A phenylalanine on a target helix, beside a cluster of aspartates on neighbouring strands, marks this site on the polymerase beta nucleotidyltransferase domain-containing protein from Hyphomicrobiales. The binder is an 83-residue minibinder that meets it with its second and third helices.

Target sequence: MDPELLIWFPRIAEWARSVPQIKEVWVFGSRARGNHRPDSDLDVAVVMADGDEGQRLGNWFALAKNWETELSMLISVRVDLDIGDADIATSVVAPALAREGICVFRRTME

Starting binder: NLTEEEKKNFHEKMYDFLKDLKKKVKEYSKEDLSKEEKRAYYEAALDTLRPVALIGGIVGFNEEAAAMLRETYDVTRSHLRAL

Here is the predicted structure of the unmutated complex.
């Protein structure tokens, strides 16, 4: 694990808490494995809040670019953001999350 | 307010558009182009998915159109990530 993640995790979690469309945030990729280059992006996946697939996809496409910009402003490296919902995540991201994903934020339902 | 016939026509056109875009992305990935040119193309392709996904979120996707959107997104996003 990249030691900078310990600095970034609280910031990412606080950001995610303020975004009602987000259920979970995960980190994966080389920084999660600890074999990153100094200039490597931070790979981040978002699990969308409740809604059917179409609603979650629509919200993802509407908000993802803004979220990537916002997250990249919180930390010292560029964020590479993707959707992490098990039924939507790409053939690259889904296995990466299963292999090495670190949960940063999980919204609790009341 | 869309009728059921209008929704069906929208889903068929959306499916055809997505299928064609997926094919074009796959063909483009094989061209001898710079990383920067490929990045610009894949990013533009993702941008064209946005209005389709937004409308689909409002109208509701049928199962086939949703699957095609996911497949087209997967192909395009995976190529972009591999650059």
């Amino acid at each position: 694990m990249d030691p900078e993640l310990l600095i970034w995790f609280p910031r990412i979690a606080e950001w995610a808490r303020s975004v009602p469309q987000i259920k979970e945030v995960w980190v994966f990729g080389s920084r999660a494995r600890g074999n990153h280059r100094p200039d490597s992006d931070l790979d981040v996946a978002v699990v969308m809040a409740d809604g059917d697939e179409g609603q979650r996809l629509g919200n993802w496409f509407a908000l993802a670019k803004n979220w990537e910009t916002e997250l990249s402003m919180l930390i010292s490296v560029r964020v590479d953001l993707d959707i992490g919902d098990a039924d939507i995540a790409t053939s690259v991201v889904a296995p990466a999350l299963a292999r090495e994903g670190i949960c940063v934020f999980r919204r609790t339902m009341e | 307010n869309l009728t059921e016939e209008e929704k069906k026509n929208f889903h068929e056109k959306m499916y055809d558009f997505l299928k064609d875009l997926k094919k074009k992305v796959k063909e483009y990935s094989k061209e001898d182009l710079s990383k920067e040119e490929k990045r610009a193309y894949y990013e533009a392709a993702l941008d064209t998915l946005r209005p389709v996904a937004l409308i689909g979120g409002i109208v509701g996707f049928n199962e086939e159109a949703a699957a095609m959107l996911r497949e087209t997104y997967d192909v395009t996003r995976s190529h972009l990530r591999a650059l």

Every structure and effect here comes from comparing computed models, and none is measured. Each step mutates the reference, meaning the best design so far, and is judged against it.

What is the expected binding outcome of R70→N? Probably much weaker binding. On the binder's third helix, R70 forms a salt bridge with target E53 and packs against E53 and I88. Asparagine keeps I88 and hydrogen-bonds to the backbone of target D87, but loses E53. A short, neutral side chain seems a poor substitute beside this acidic surface.

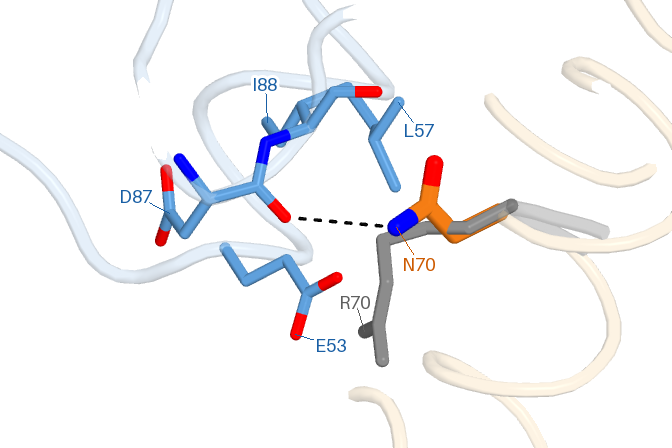
R70→N near target E53, D87 and I88, with the old side chain in gray, the new one in orange and target residues in blue. Each close-up shows one of several predicted models, with close polar atoms joined by dashes; the text goes by what most predictions agree on, which may be fewer bonds.

Does L54→P + D74→E + R81→Y reduce the binder's predicted affinity? Yes, sharply. Binder L54 gives up target G58 and A62, D74 gives up T90 and S91, and R81 loses its salt bridges to D43, D80 and D82. The pose shifts, and no replacement finds a steady contact. Proline may disturb the second helix, though the causes cannot be separated.

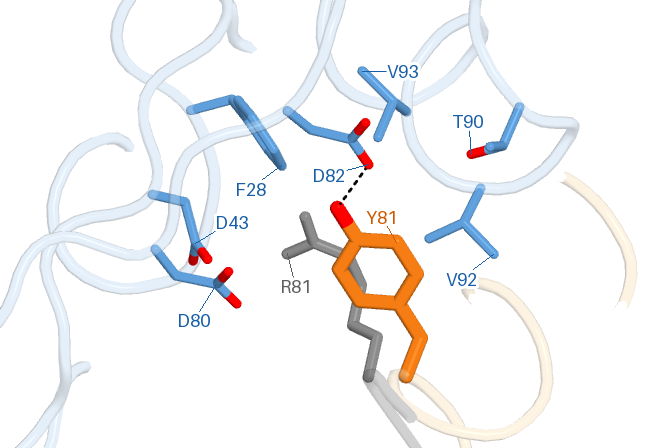
R81→Y near target F28, D43, D80 and D82.

Suppose G57→M + F61→M + H79→N were present. Would this be a poorer binder? No, it is predicted to be a better one. Binder G57, on the second helix, only grazes the target, whereas M57 packs against target Q55, G58 and N59. In the following loop, binder M61 settles onto target G54, which the phenylalanine merely brushed. Position 79 has no steady contact either way. Flexible methionines plausibly fill the room over the target's glycines, though no mutation can be credited alone. All three carry forward as the new reference.

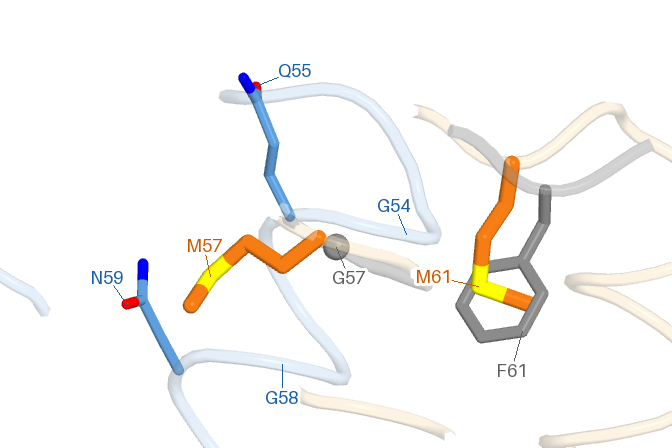
G57→M and F61→M beside target G54, Q55, G58 and N59.

What is the expected outcome of M57→A + R77→Q + S78→A? Probably a large drop in binding. Alanine at binder position 57 hardly reaches the surface that methionine covers. On the third helix, Q77 loses the arginine's salt bridges to target D80 and D82 and its hydrogen bond to the L81 backbone. Position 78 stays marginal. Lost packing and lost charge pairing may both contribute.

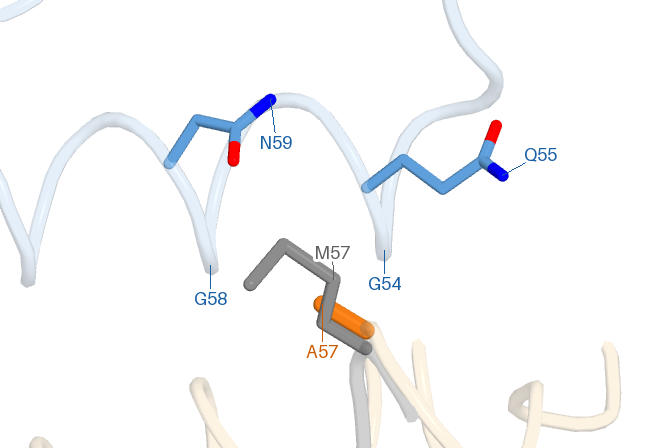
M57→A beside target G54, Q55, G58 and N59.

Does R81→Y on its own reduce predicted affinity? Yes, it does. Near the end of the binder's third helix, R81 rests on target F28 and pairs with D43, D80 and D82. Tyrosine hydrogen-bonds to D82 and packs on V92 and V93 instead. These contacts apparently cannot replace a positive charge among clustered carboxylates.

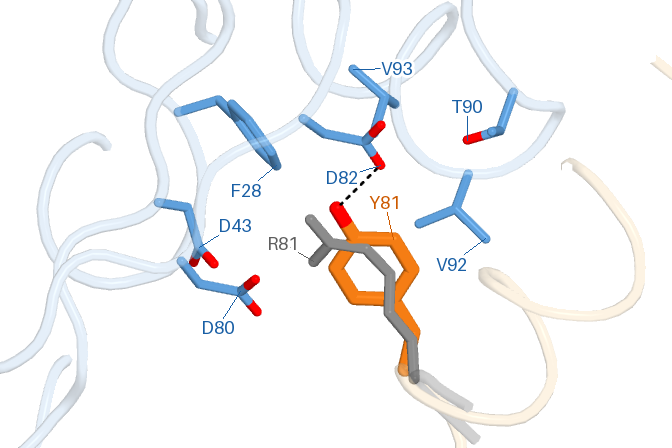
R81→Y among target D43, D80, D82, V92 and V93.

Suppose L46→A + R70→M + Y73→V were present. Would binding suffer? Yes, badly, in the model. Binder L46 only skims target F61, but R70 pairs with target E53 and D85, and Y73 packs on target W60, F61 and I83 while hydrogen-bonding to D82. The binder takes a different pose, with none of the new residues in steady contact. Removing a charge and an aromatic ring together probably undermines the third helix's hold.

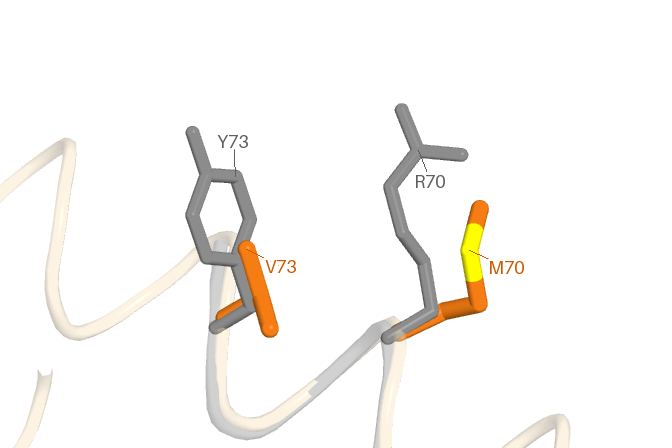
R70→M and Y73→V, with the old binder laid onto the new pose and no target residue close enough to draw.

What is expected of L54→M + E71→Q + D74→L? Probably greatly diminished binding. Binder M54 packs on target A62 just as leucine does, and Q71 loses only a glancing touch on target T90. The clearer change is at binder D74, whose hydrogen bond to T90 and packing on T90 and S91 give way to a loosely placed leucine. That hydroxyl-bearing loop likely prefers a polar partner, although this step does not isolate it.

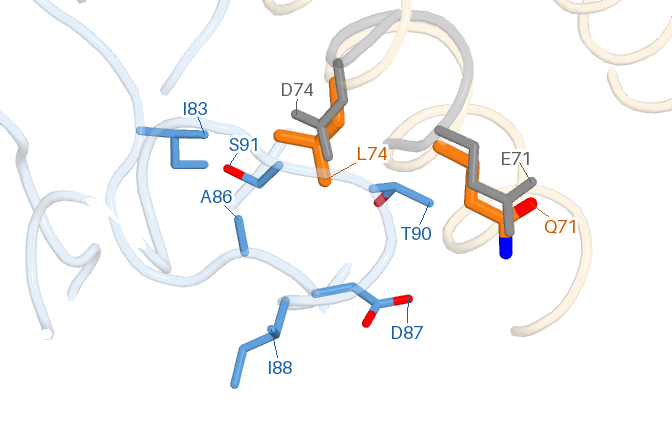
D74→L and E71→Q near target I88, T90 and S91.

Does A66→S reduce predicted affinity? No, it leaves it about as it is. Early in the binder's third helix, alanine packs on target E53, and serine hydrogen-bonds to it instead. Meanwhile binder R70 gains packing on E53 but loses target L57 and D85. The gains and losses may cancel, and the reference stays.

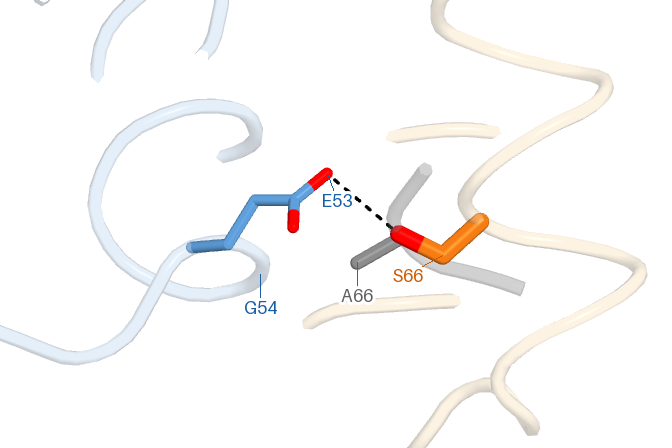
A66→S beside target E53 and G54.

Suppose M61→L were present. Would the binder be poorer? Yes, according to the prediction. The methionine in the binder's loop lies against target G54, while leucine scarcely meets it, and nearby binder A66 loses target E53. An unbranched chain may reach this flat spot more easily. Yet the serine variant also loses the G54 contact without evident cost, so the explanation is incomplete.

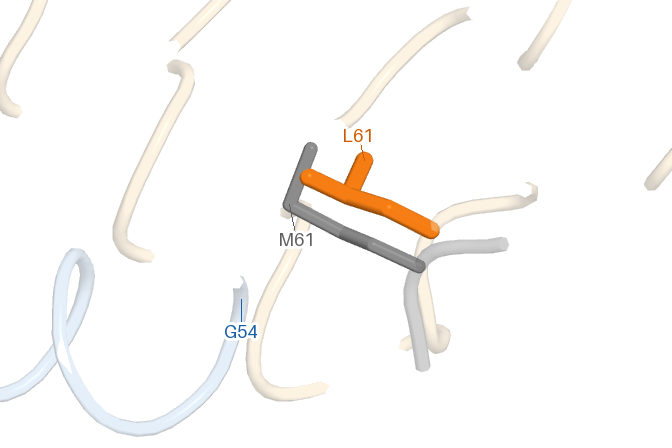
M61→L beside target G54.

What is the expected outcome of A66→T? Probably improved binding. Threonine keeps the packing on target E53 and extends it to G54. Elsewhere, binder R50 gains a hydrogen bond to the target's A62 backbone and Y73 packs on target D82, though R70 loses its salt bridge with D85. Since serine brings no clear gain, the extra methyl group seems to matter more than the hydroxyl. T66 joins the reference.

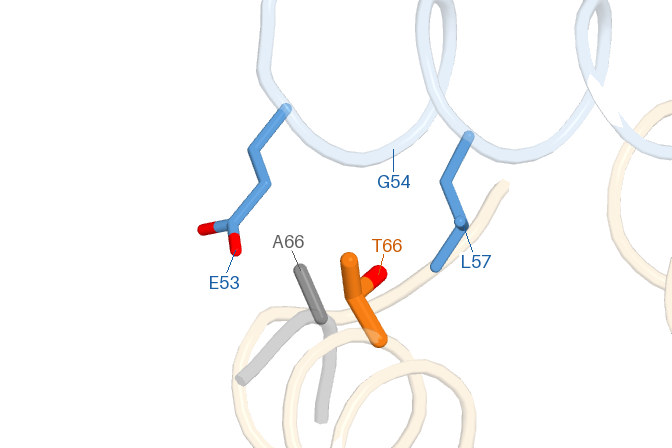
A66→T near target E53, G54 and L57.

Does R50→Q + R77→V + R81→N reduce predicted affinity? Yes, severely. On the second helix, binder R50 packs on target F61 and hydrogen-bonds to the backbone of F61 and A62, while R77 and R81 engage the aspartate cluster. The replacements land elsewhere in a different pose, against target L6, I7, C103 and R106. The arginines together appear to hold the binder on its site.

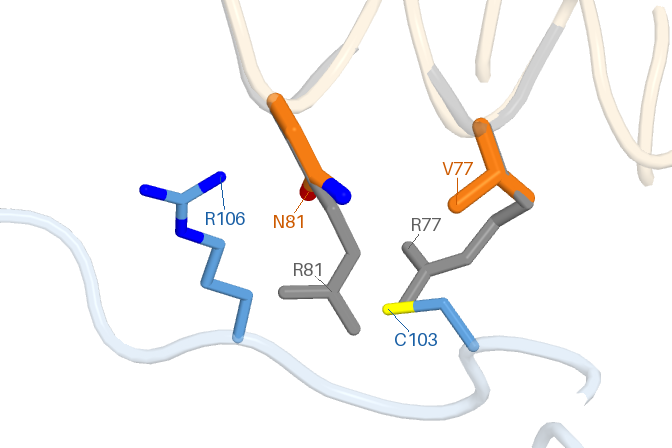
R81→N and R77→V near target C103 and R106, with the old binder laid onto the new pose.

Suppose R50→V + E71→L + D74→P were present. Would this make a poorer binder? Yes, a far poorer one is predicted, and the model cannot place it reliably, so the new contacts are unknown. Valine cannot supply binder R50's side-chain hydrogen bonds. Proline removes the group with which binder D74 bonds to target T90 and may kink the third helix. Binder E71 has little contact to lose.

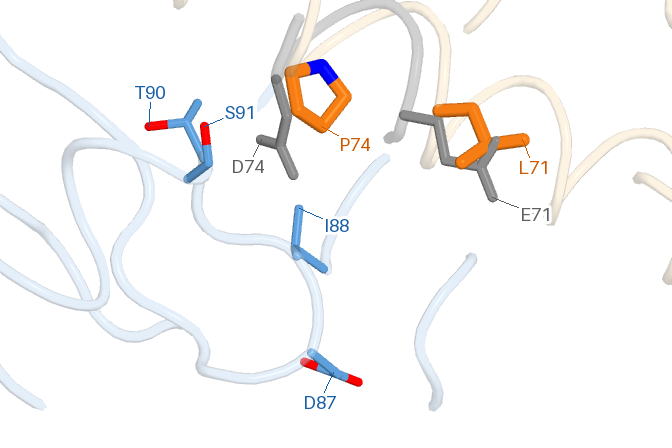
D74→P and E71→L near target I88, T90 and S91.

What is the expected effect of H11→R? Probably little change in binding. This position lies on the binder's first helix, and neither side chain touches the target steadily. Binder M57 loses target N59 and binder M61 loses target G54, without apparent cost. The mutation is not carried forward.

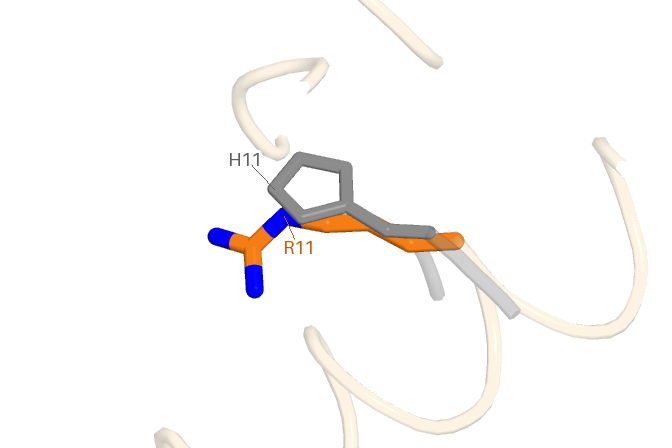
H11→R, with no target residue close enough to draw.

Does Y73→I reduce predicted affinity? Yes, by a wide margin. Binder Y73 spans target W60, F61, D82 and I83 and hydrogen-bonds to D82, whereas isoleucine retains only F61. As this mutation comes alone, it suggests that being hydrophobic is not enough here. The ring's reach and its hydroxyl appear to link the target's aromatic helix to its acidic strand.

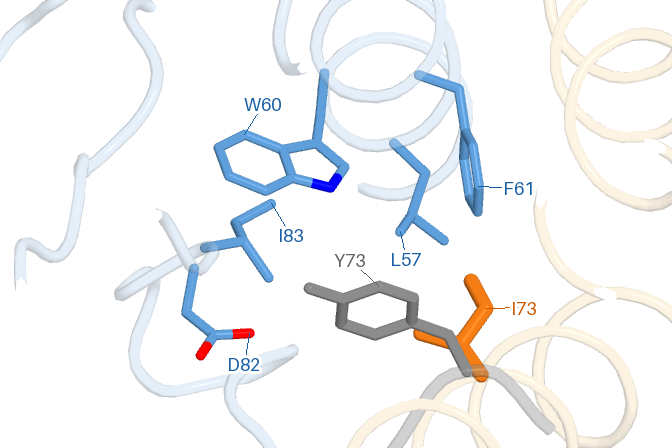
Y73→I among target W60, F61, D82 and I83.

Suppose L49→I + R50→Y + D74→T were present. Would binding weaken? Yes, it is expected to weaken greatly. Binder I49 still packs on target F61. Y50 lies against target F61 and K65 but lacks the arginine's backbone hydrogen bonds, and T74 touches target I88 and T90 without bonding to T90. Both binder methionines also lose some packing. The missing hydrogen bonds are a plausible cause, though their share is uncertain.

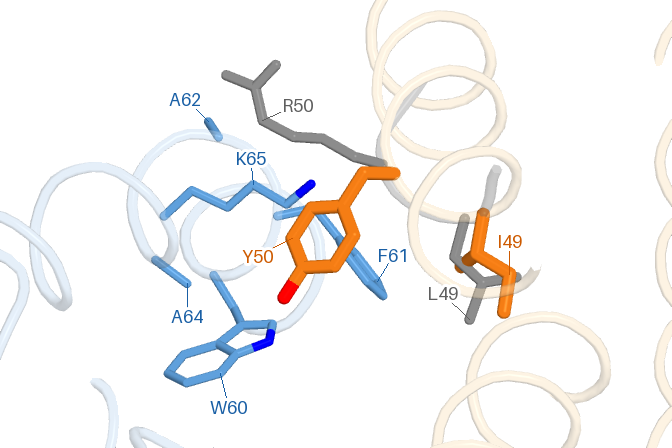
R50→Y and L49→I near target F61, A62 and K65.

What is the expected outcome of L49→W + T66→F + E71→S? Probably much poorer binding. Binder W49 keeps target F61, F66 adds target L57 to E53 and G54, and S71 loses only a faint touch on T90. However, the second helix loses contacts: binder R50 and L54 with target A62, and M57 with target G58. The bulky rings may crowd the interface, but the contacts do not fully explain so large a fall.

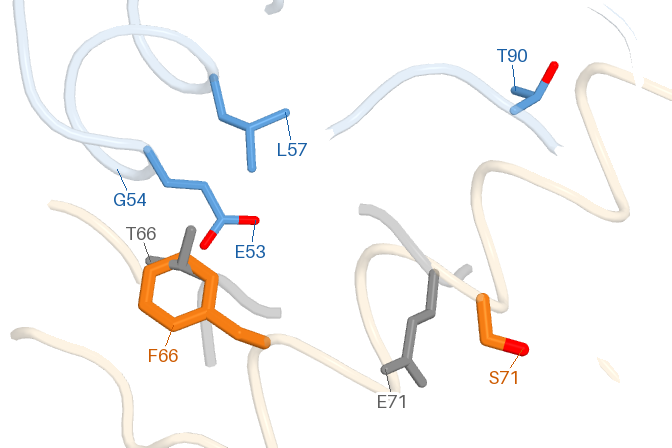
T66→F and E71→S near target E53, G54, L57 and T90.

The best design overall carries G57→M + F61→M + H79→N + A66→T. It is predicted to bind far better than the starting binder, with a confidently modelled interface.

Final binder: NLTEEEKKNFHEKMYDFLKDLKKKVKEYSKEDLSKEEKRAYYEAALDTLRPVALIGMIVGMNEEATAMLRETYDVTRSNLRAL

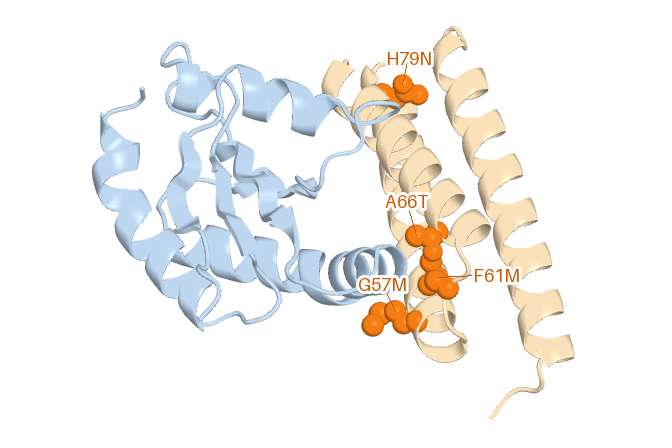
The final complex, with the target in pale blue, the binder in pale orange and side chains that differ from the start as orange spheres.

What does this target want from a binder? The predictions favor positive charge against its acidic surface: arginines at binder positions 77 and 81 for the D43, D80 and D82 cluster, and another at 70 near target E53 and D85. They favor tyrosine at binder 73, joining target W60 and F61 to D82. Around target F61 and A62, they favor binder R50 for backbone hydrogen bonds, with compact hydrophobic support from binder L49, A53, L54 and L69. Aspartate at binder 74 appears to suit the target's T90 and S91 loop.

Over the helix bearing target G54 and G58, the models prefer a close fit from binder methionines at 57 and 61 and threonine at 66. They disfavor replacing the interface arginines with neutral residues, trading Y73 for a smaller aliphatic side chain, and putting leucine at binder 61. Prolines within the contact helices and large rings at binder 49 and 66 also look best avoided, although these appear only alongside other mutations.